The target was the DUF3168 domain-containing protein from Anaerotignum.

Target sequence: MLQNDLYQLLAKTGLDVYFYQTEEPVSPPYVVYLRDGTASWGSDDRNFIRKDSYIVEFYSVKQDAENQGKIETLLDSAGINYTTVESYLQDEGLYMVAFYFDIVRKV

Starting antibody Fv, numbered sequentially along each chain: VH: QITLKESGPTLVKPTQTLTLTCTVSGFSLTDYGVHWIRQPPGKALEWLGVIYPNGRKDYNAAFMSRLTITKDNSKNQVVLTMNNMDPVDTATYYCARMDTDTSILDYWGQGTLVTVSS VL: DIQMTQSPSSLSASVGDRVTITCKASQDIKEYVAWYQQKPGKAPKLLIYDADIRATGVPDRFSGSGYGTDFTFTISSLQPEDIATYFCQQNVGYPFTFGQGTKLEIK

Predicted structure:
Amino acid sequence: MLQNDLYQLLAKTGLDVYFYQTEEPVSPPYVVYLRDGTASWGSDDRNFIRKDSYIVEFYSVKQDAENQGKIETLLDSAGINYTTVESYLQDEGLYMVAFYFDIVRKV
Amino acid sequence: QITLKESGPTLVKPTQTLTLTCTVSGFSLTDYGVHWIRQPPGKALEWLGVIYPNGRKDYNAAFMSRLTITKDNSKNQVVLTMNNMDPVDTATYYCARMDTDTSILDYWGQGTLVTVSS
Amino acid sequence: DIQMTQSPSSLSASVGDRVTITCKASQDIKEYVAWYQQKPGKAPKLLIYDADIRATGVPDRFSGSGYGTDFTFTISSLQPEDIATYFCQQNVGYPFTFGQGTKLEIK
């Protein structure tokens, strides 16, 4: 079961990790994470369950299998099932790998 | 118990530099980011920036040119520095912790009023 | 930046009344709105997050709803201790932005 600190999990890669980018310049490679939705349900006995959907975006100048592999290994070791989408961002000159996954938690 | 407390000068003259310290307890700065938010009298709260557990920062673009956030993990202190203060910067300044999984500012300091005047 | 527009700016109601405050985001923020209570000279206190989830220890009379751009905060039966300013915040991304607030007075 994933711990309540996704930042700390991603930081084990040694990459710079950010929640949503704003104005400070960020040099690749780096990781950005954000929530992409939350579903909630529970019962009369107060077992309230939430499913948080996350997007983790890995940015690099070249295709970077080594750092992508670090992210994959950490997600695998946490028991997280994910899907990936790979893109080249022409205007930025960056490769991006997006990891989509859900984390289930009790509240 | 989780607490945050802002400390520093309450009166600053125009053009001077403001330095505020947020002292935290009940959690580690290596585990949680700390945000700075201010509230001008009678106005909405304004987000200033964040320092992450690894020491990286994000700033609100409106303040980026004169704002610095630093920390000392061993002293449990986060420091806000804001240059070239102006009377419009009069506000109550808060530090707050973010729950990293939900992006919620779950614990706030009591705030400190900083007045900028001649 | 995501602008949060709140209405009304002030509200006077009697003990026991149902109070409703609205918040409109300038773009789709899904469920990622929080509602705070702020009493004079005090820090904001989190009441509602993810649009409709009460923070721990918050009385049942406080509730929230909405998705996308239109959000509602409700006090089902106003109590004397509910005199405060209430405001919304989007926490979908940086910069975090806040509604201007609704000053709630009794009678």

All structures and effects on binding described here were predicted by computation rather than measured.

The first variant, VH D101E, lengthened a CDR-H3 aspartate that lay against target N4 and D5 and hydrogen-bonded to the backbone of D5 and L6, while its own backbone bonded to target Y54. It was far inferior by the score to the starting design, which remained the baseline. No reliable pose emerged. Since the charge was conserved, the site probably depended on the short reach of aspartate.

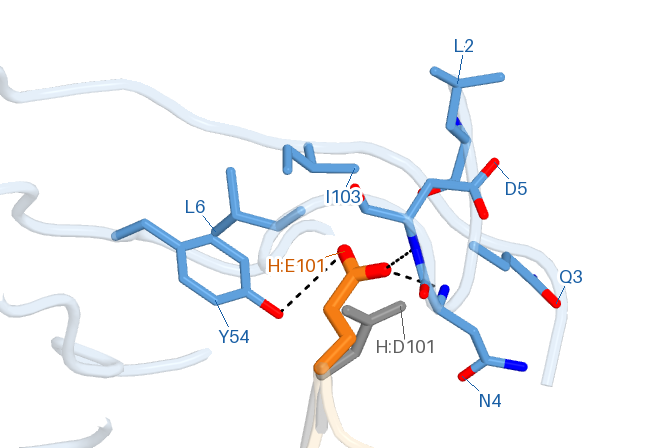
VH D101E near target N4, D5, L6 and Y54, with the old side chain gray, the new one orange and target residues blue. Here and below, any dashes link polar atoms that lie close in one sampled model; the text counts only contacts that most of the models share.

VL Y32W replaced a CDR-L1 tyrosine that rested on target R35 and G37 and hydrogen-bonded to the G37 backbone. This variant was far inferior by the score and could not be placed with confidence. The larger indole may have fitted poorly so close to the target strand.

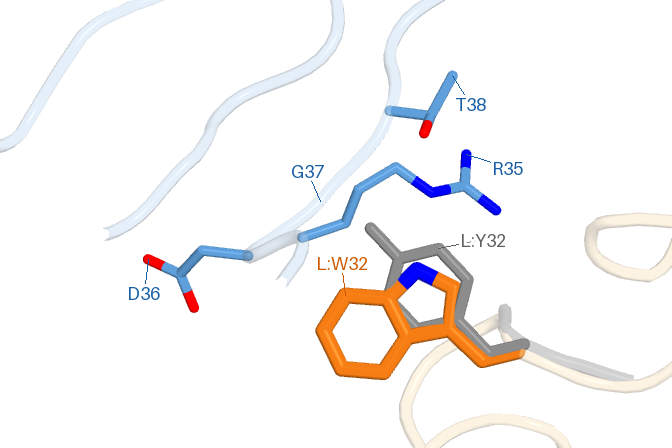
VL Y32W, laid onto the baseline pose, beside target R35, D36, G37 and T38.

In CDR-L2, VL D50Y changed an aspartate that formed salt bridges with target R35 and R50. By the score, the result was inferior to the baseline. Its binding geometry was uncertain, but the loss of a negative charge between two arginines was a plausible cause.

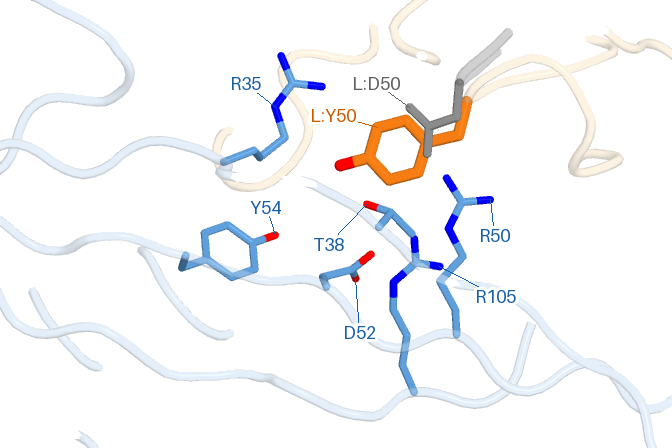
VL D50Y with target R35, R50, D52 and R105.

VH G33I added a branched side chain in CDR-H1, where glycine had made no lasting contact with the target. The variant was far superior by the score and became the baseline. The isoleucine only grazed target Y33, but VH N54 gained a hydrogen bond to target D16, and VH D99 settled against target N4. With so little direct contact, the benefit may have come from filling space and steadying the neighboring loops.

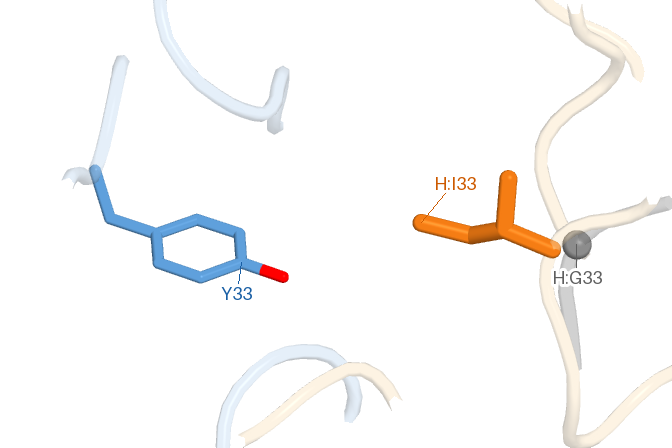
VH G33I beside target Y33.

VL D50S put a small polar residue in place of the aspartate that bridged target R35 and R50 and also lay near the like-charged target D52. It proved inferior by the score. Serine scarcely reached R35, and both salt bridges disappeared. New hydrogen bonds from VH D99 to target N4 and from VL N91 to target R35 apparently did not compensate. Together with the tyrosine variant, this suggested that charge mattered more here than size.

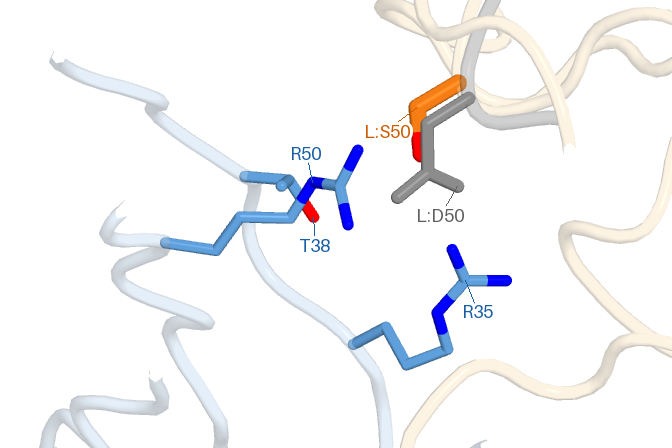
VL D50S with target R35, T38 and R50.

VL V92L enlarged a CDR-L3 valine that brushed target F19 and Y20. The variant was comparable by the score, and the baseline was kept. Leucine made similarly faint contacts, now including target R35, so the position seemed too peripheral for a little extra hydrophobic surface to count.

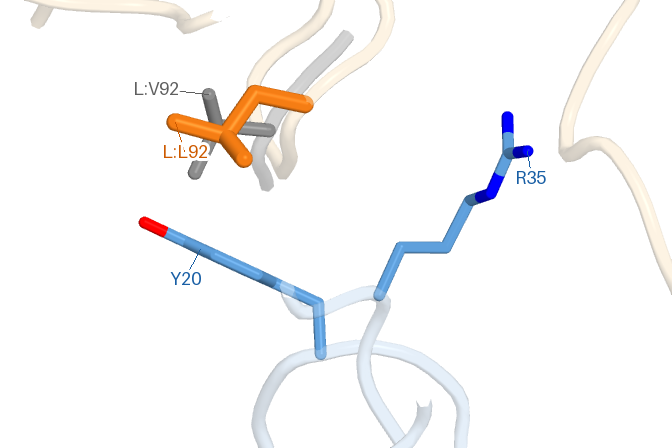
VL V92L near target Y20 and R35.

The next variant combined VH T102N with VL K30H/D50E. In the baseline, the VH T102 backbone bonded to target R35, VL K30 formed a salt bridge with target D36, and VL D50 paired with target R35 and R50. The combination was far inferior by the score. Asparagine kept the backbone bond, and glutamate kept both salt bridges while adding one to target R105. Histidine, however, lay on target G37 without the D36 pairing, and VH T30 lost its bond to target Q8. These losses may have outweighed the gains, although no single change could be blamed.

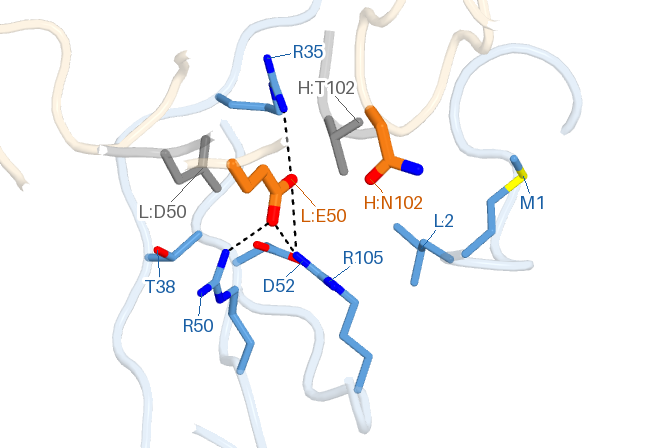
VL D50E and VH T102N among target R35, R50, D52 and R105.

VH Y52H/S103Y was tested together with VL Y32S. VH Y52 had packed against target Y7 and Y18 and bonded to the F19 backbone, VH S103 had touched target F19, and VL Y32 had covered target R35, G37 and T38. By the score this variant was far inferior, and it gave no dependable pose. Shrinking two contact rings while adding bulk beside F19 probably spoiled the fit, but the effects could not be separated.

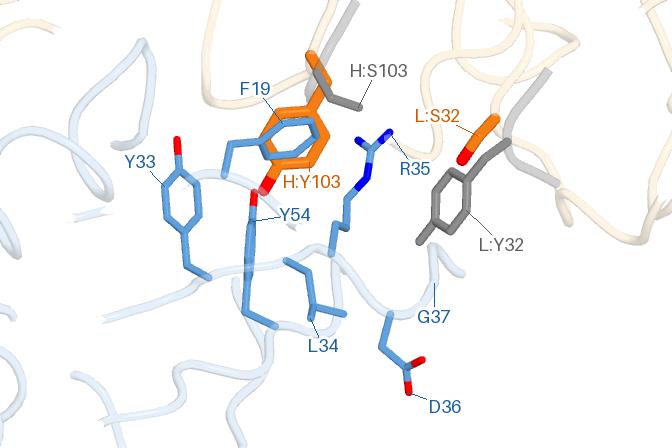
VH S103Y and VL Y32S with target F19, Y33, R35 and G37.

Another variant joined VH D58N to VL Y32F/V92K. VH D58 had rested on target T22, VL Y32 had hydrogen-bonded to the target G37 backbone, and VL V92 had skimmed target F19 and Y20. It was superior by the score, and all three changes entered the baseline. Asparagine bonded to the target Q21 backbone, phenylalanine lay across target R35, D36 and G37, and lysine remained peripheral. The tyrosine hydroxyl was thus dispensable in this setting. Removing a negative charge near target E23 and E24 may have helped, though no change was tested alone.

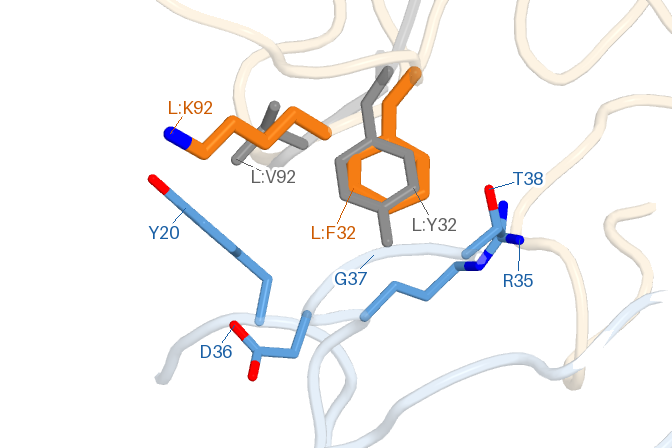
VL Y32F/V92K beside target Y20, R35, D36 and G37.

VH R56M/T102Q was paired with VL G93Y. VH R56 had lain against target D16 and Y18, forming a salt bridge with D16; the VH T102 backbone had bonded to target R35; and VL G93 had just reached target Y20. The outcome was far inferior by the score. Methionine preserved the packing without the salt bridge, glutamine bonded to target D52 instead of R35, and tyrosine found no stable partner. The lost polar contacts were a likely cost, but each change's share was unknown.

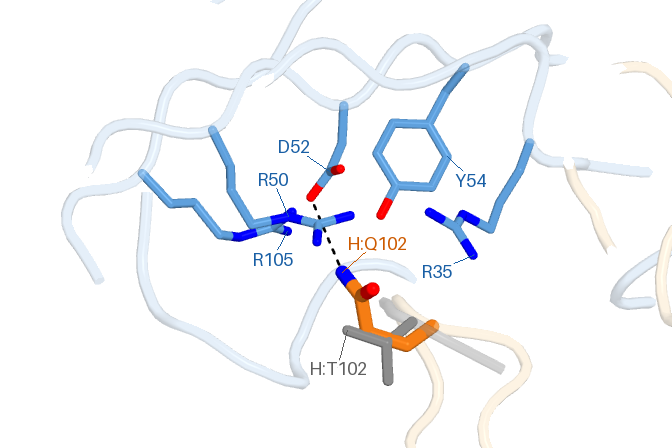
VH T102Q with target R35, D52 and Y54.

VH D101K reversed the charge of the aspartate that now bonded to the backbone of target N4, D5 and L6 and formed a salt bridge with target R105. The variant was far inferior by the score. Lysine retained contact with N4 and the backbone bond to target Y54, but lost those side-chain interactions. An amine cannot accept hydrogen bonds in its charged form, and given the glutamate result, the site appeared to need both the charge and the length of aspartate.

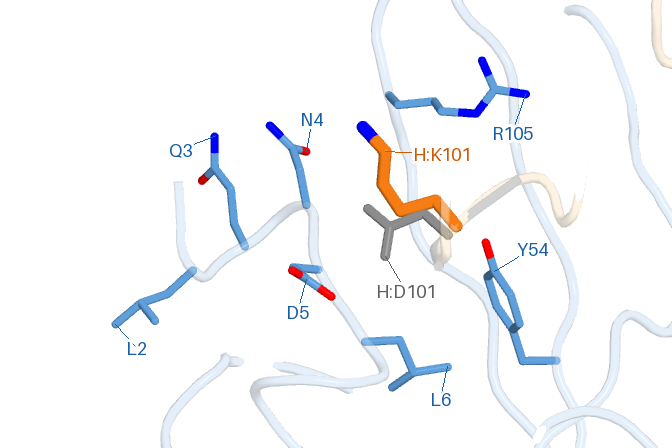
VH D101K near target N4, D5, L6, Y54 and R105.

VH Y52E exchanged the CDR-H2 ring that sat against target Y7 and Y18 for an acidic side chain. By the score, it was far inferior to the baseline. Glutamate made only glancing contact with target V17, Y18 and F19, and the bond to the F19 backbone vanished. VH N54 and R56 also lost contacts with target D16, suggesting that the ring had supported the surrounding loop.

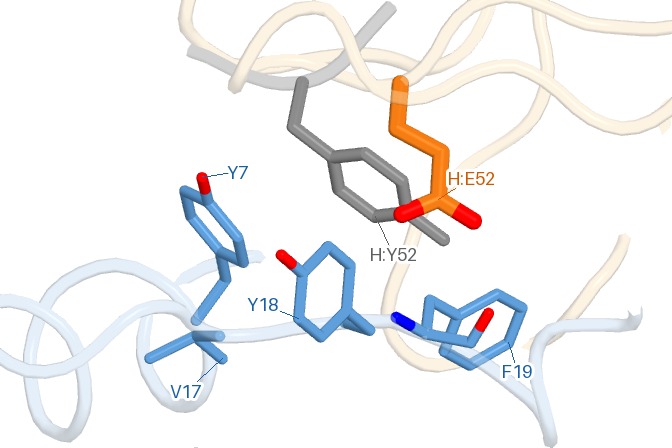
VH Y52E with target Y7, V17, Y18 and F19.

VH Y59F removed the hydroxyl from a tyrosine that lightly touched target E23 and E24. The variant was about equal by the score and was not retained. Phenylalanine still grazed E23, and the hydroxyl seemed to have contributed little.

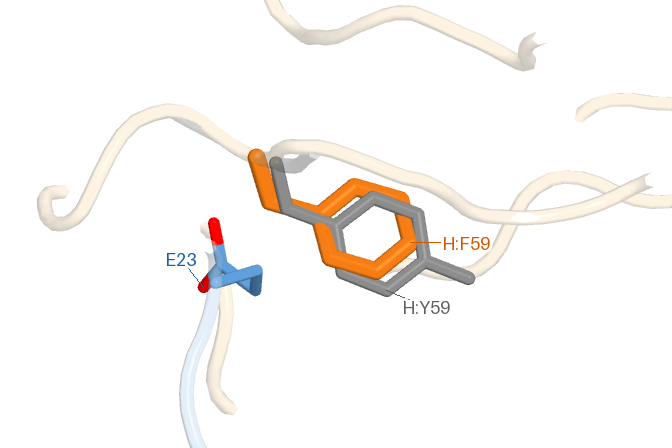
VH Y59F beside target E23.

VH D31T/N58K/S103E altered all three VH loops. The VH D31 backbone had bonded to target N4, VH N58 had bonded to the target Q21 backbone, and VH S103 had rested on target F19. This set was far inferior by the score. Threonine hardly met target Q8, while lysine engaged target Q21 and E23, and glutamate formed a salt bridge with target R35. Meanwhile, VH T100 and D101 lost hydrogen bonds to target N4, and VH T100 another to target Y33. The changes together may have shifted CDR-H3 at a cost the new contacts could not repay.

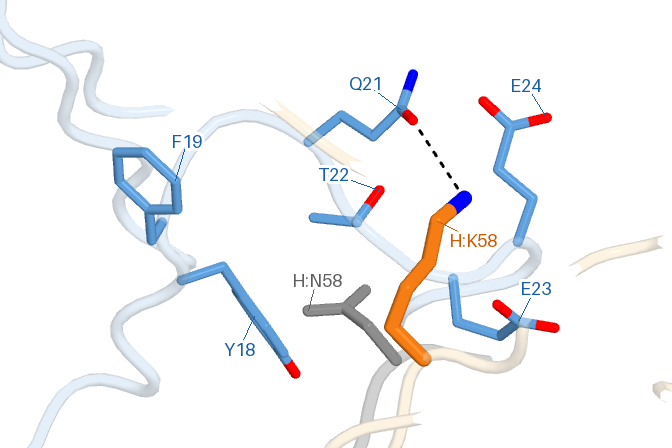
VH N58K near target Q21, T22, E23 and E24.

VH T100G removed a CDR-H3 side chain that packed against target Y7 and hydrogen-bonded to target N4 and the Y7 backbone. The variant was superior by the score and was carried forward as the baseline. Glycine bonded through its backbone to target D5 and Y33, and VH I33 now packed against Y7, although several contacts with N4 were lost. A smaller, more flexible residue probably let the loops seat differently.

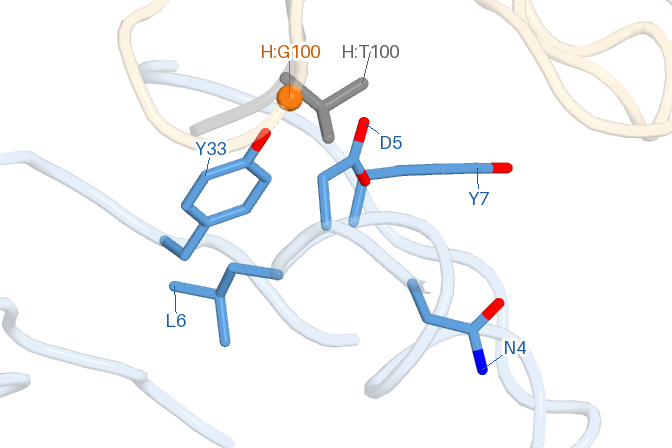
VH T100G with target N4, D5, Y7 and Y33.

VH R56F replaced an arginine that, in this baseline, lay on target Y18 and formed salt bridges with target D16 and E23. It was inferior by the score. Phenylalanine packed against target Y18, T22 and V26, but both salt bridges were gone, as were the bonds from VH K57 to target E23 and from VH N58 to target T22. As in the methionine variant, packing seemed a poor substitute for positive charge at this acidic patch.

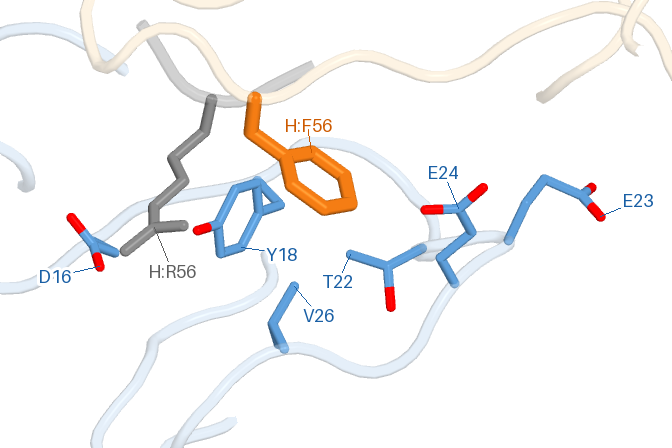
VH R56F among target D16, Y18, T22, E23 and V26.

VH M98L was combined with VL I53Y/N91I. VH M98 had contacted target F19, VL I53 had leaned on target R50, and VL N91 had lightly touched target F19 and R35. The result was essentially level by the score, so the baseline stood. Leucine lost the F19 contact, tyrosine reached both target R50 and V107, and isoleucine stayed marginal. Gains and losses may have cancelled, or each may have been small.

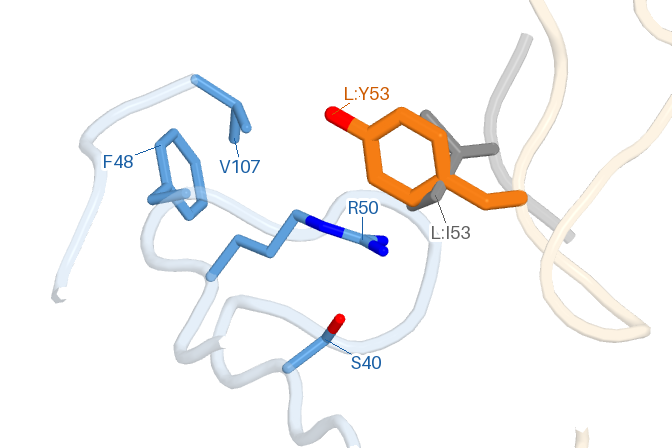
VL I53Y near target F48, R50 and V107.

VH N58T changed the asparagine that bonded to the backbone of target Q21 and T22. This variant was comparable by the score and was not adopted. Threonine kept the Q21 bond and packed against both residues, which suggested that either small, neutral polar side chain could serve.

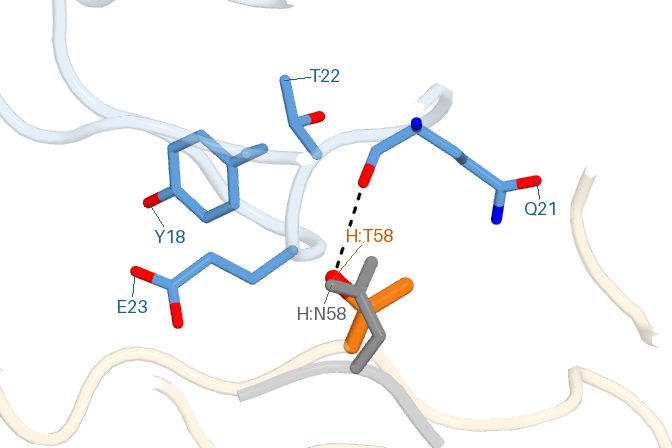
VH N58T with target Y18, Q21, T22 and E23.

The best design overall carried VH G33I/D58N/T100G and VL Y32F/V92K. It was far superior to the starting design by the score, and its interface was predicted with confidence.

Final sequence: VH: QITLKESGPTLVKPTQTLTLTCTVSGFSLTDYIVHWIRQPPGKALEWLGVIYPNGRKNYNAAFMSRLTITKDNSKNQVVLTMNNMDPVDTATYYCARMDGDTSILDYWGQGTLVTVSS VL: DIQMTQSPSSLSASVGDRVTITCKASQDIKEFVAWYQQKPGKAPKLLIYDADIRATGVPDRFSGSGYGTDFTFTISSLQPEDIATYFCQQNKGYPFTFGQGTKLEIK

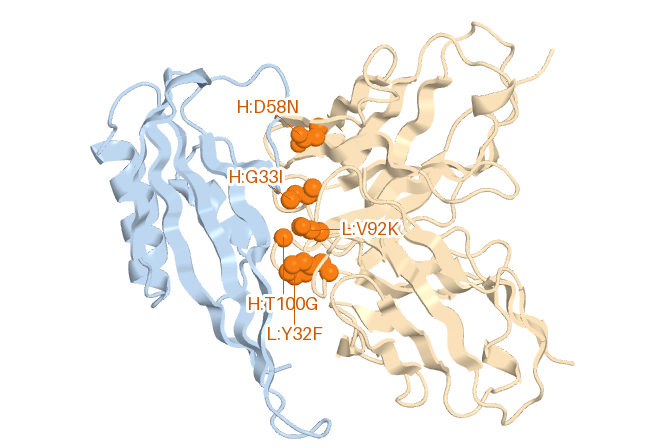
The whole final complex, with the target pale blue, the binder pale orange and the side chains that differ from the start as orange spheres.

Taken together, the predictions favored a binder that matched the target's charged patches and placed rings of suitable size on the surfaces beside them. They favored aspartate at VH 101, facing the backbone around target L6 and the charge of target R105; an acid at VL 50, between target R35 and R50; and arginine at VH 56, between target D16 and E23. VL K30 paired with target D36, though its contribution was never isolated. Tyrosine at VH 52 suited target Y7, Y18 and the F19 backbone, while phenylalanine or tyrosine at VL 32 suited the target strand from R35 to G37. VH M98 and S103 and VL Y94 and F96 surrounded target F19.

Around these contacts, the predictions preferred isoleucine to glycine at VH 33 and glycine to threonine at VH 100, and accepted asparagine or threonine at VH 58. VH 59 and VL 92 tolerated the changes tried. The predictions disfavored lengthening or reversing the acid at VH 101, neutralizing VL 50 or VH 56, replacing the VH 52 ring with an acid, and enlarging VL 32 to tryptophan. Extra salt bridges brought no predicted advantage in variants that also lost established hydrogen bonds.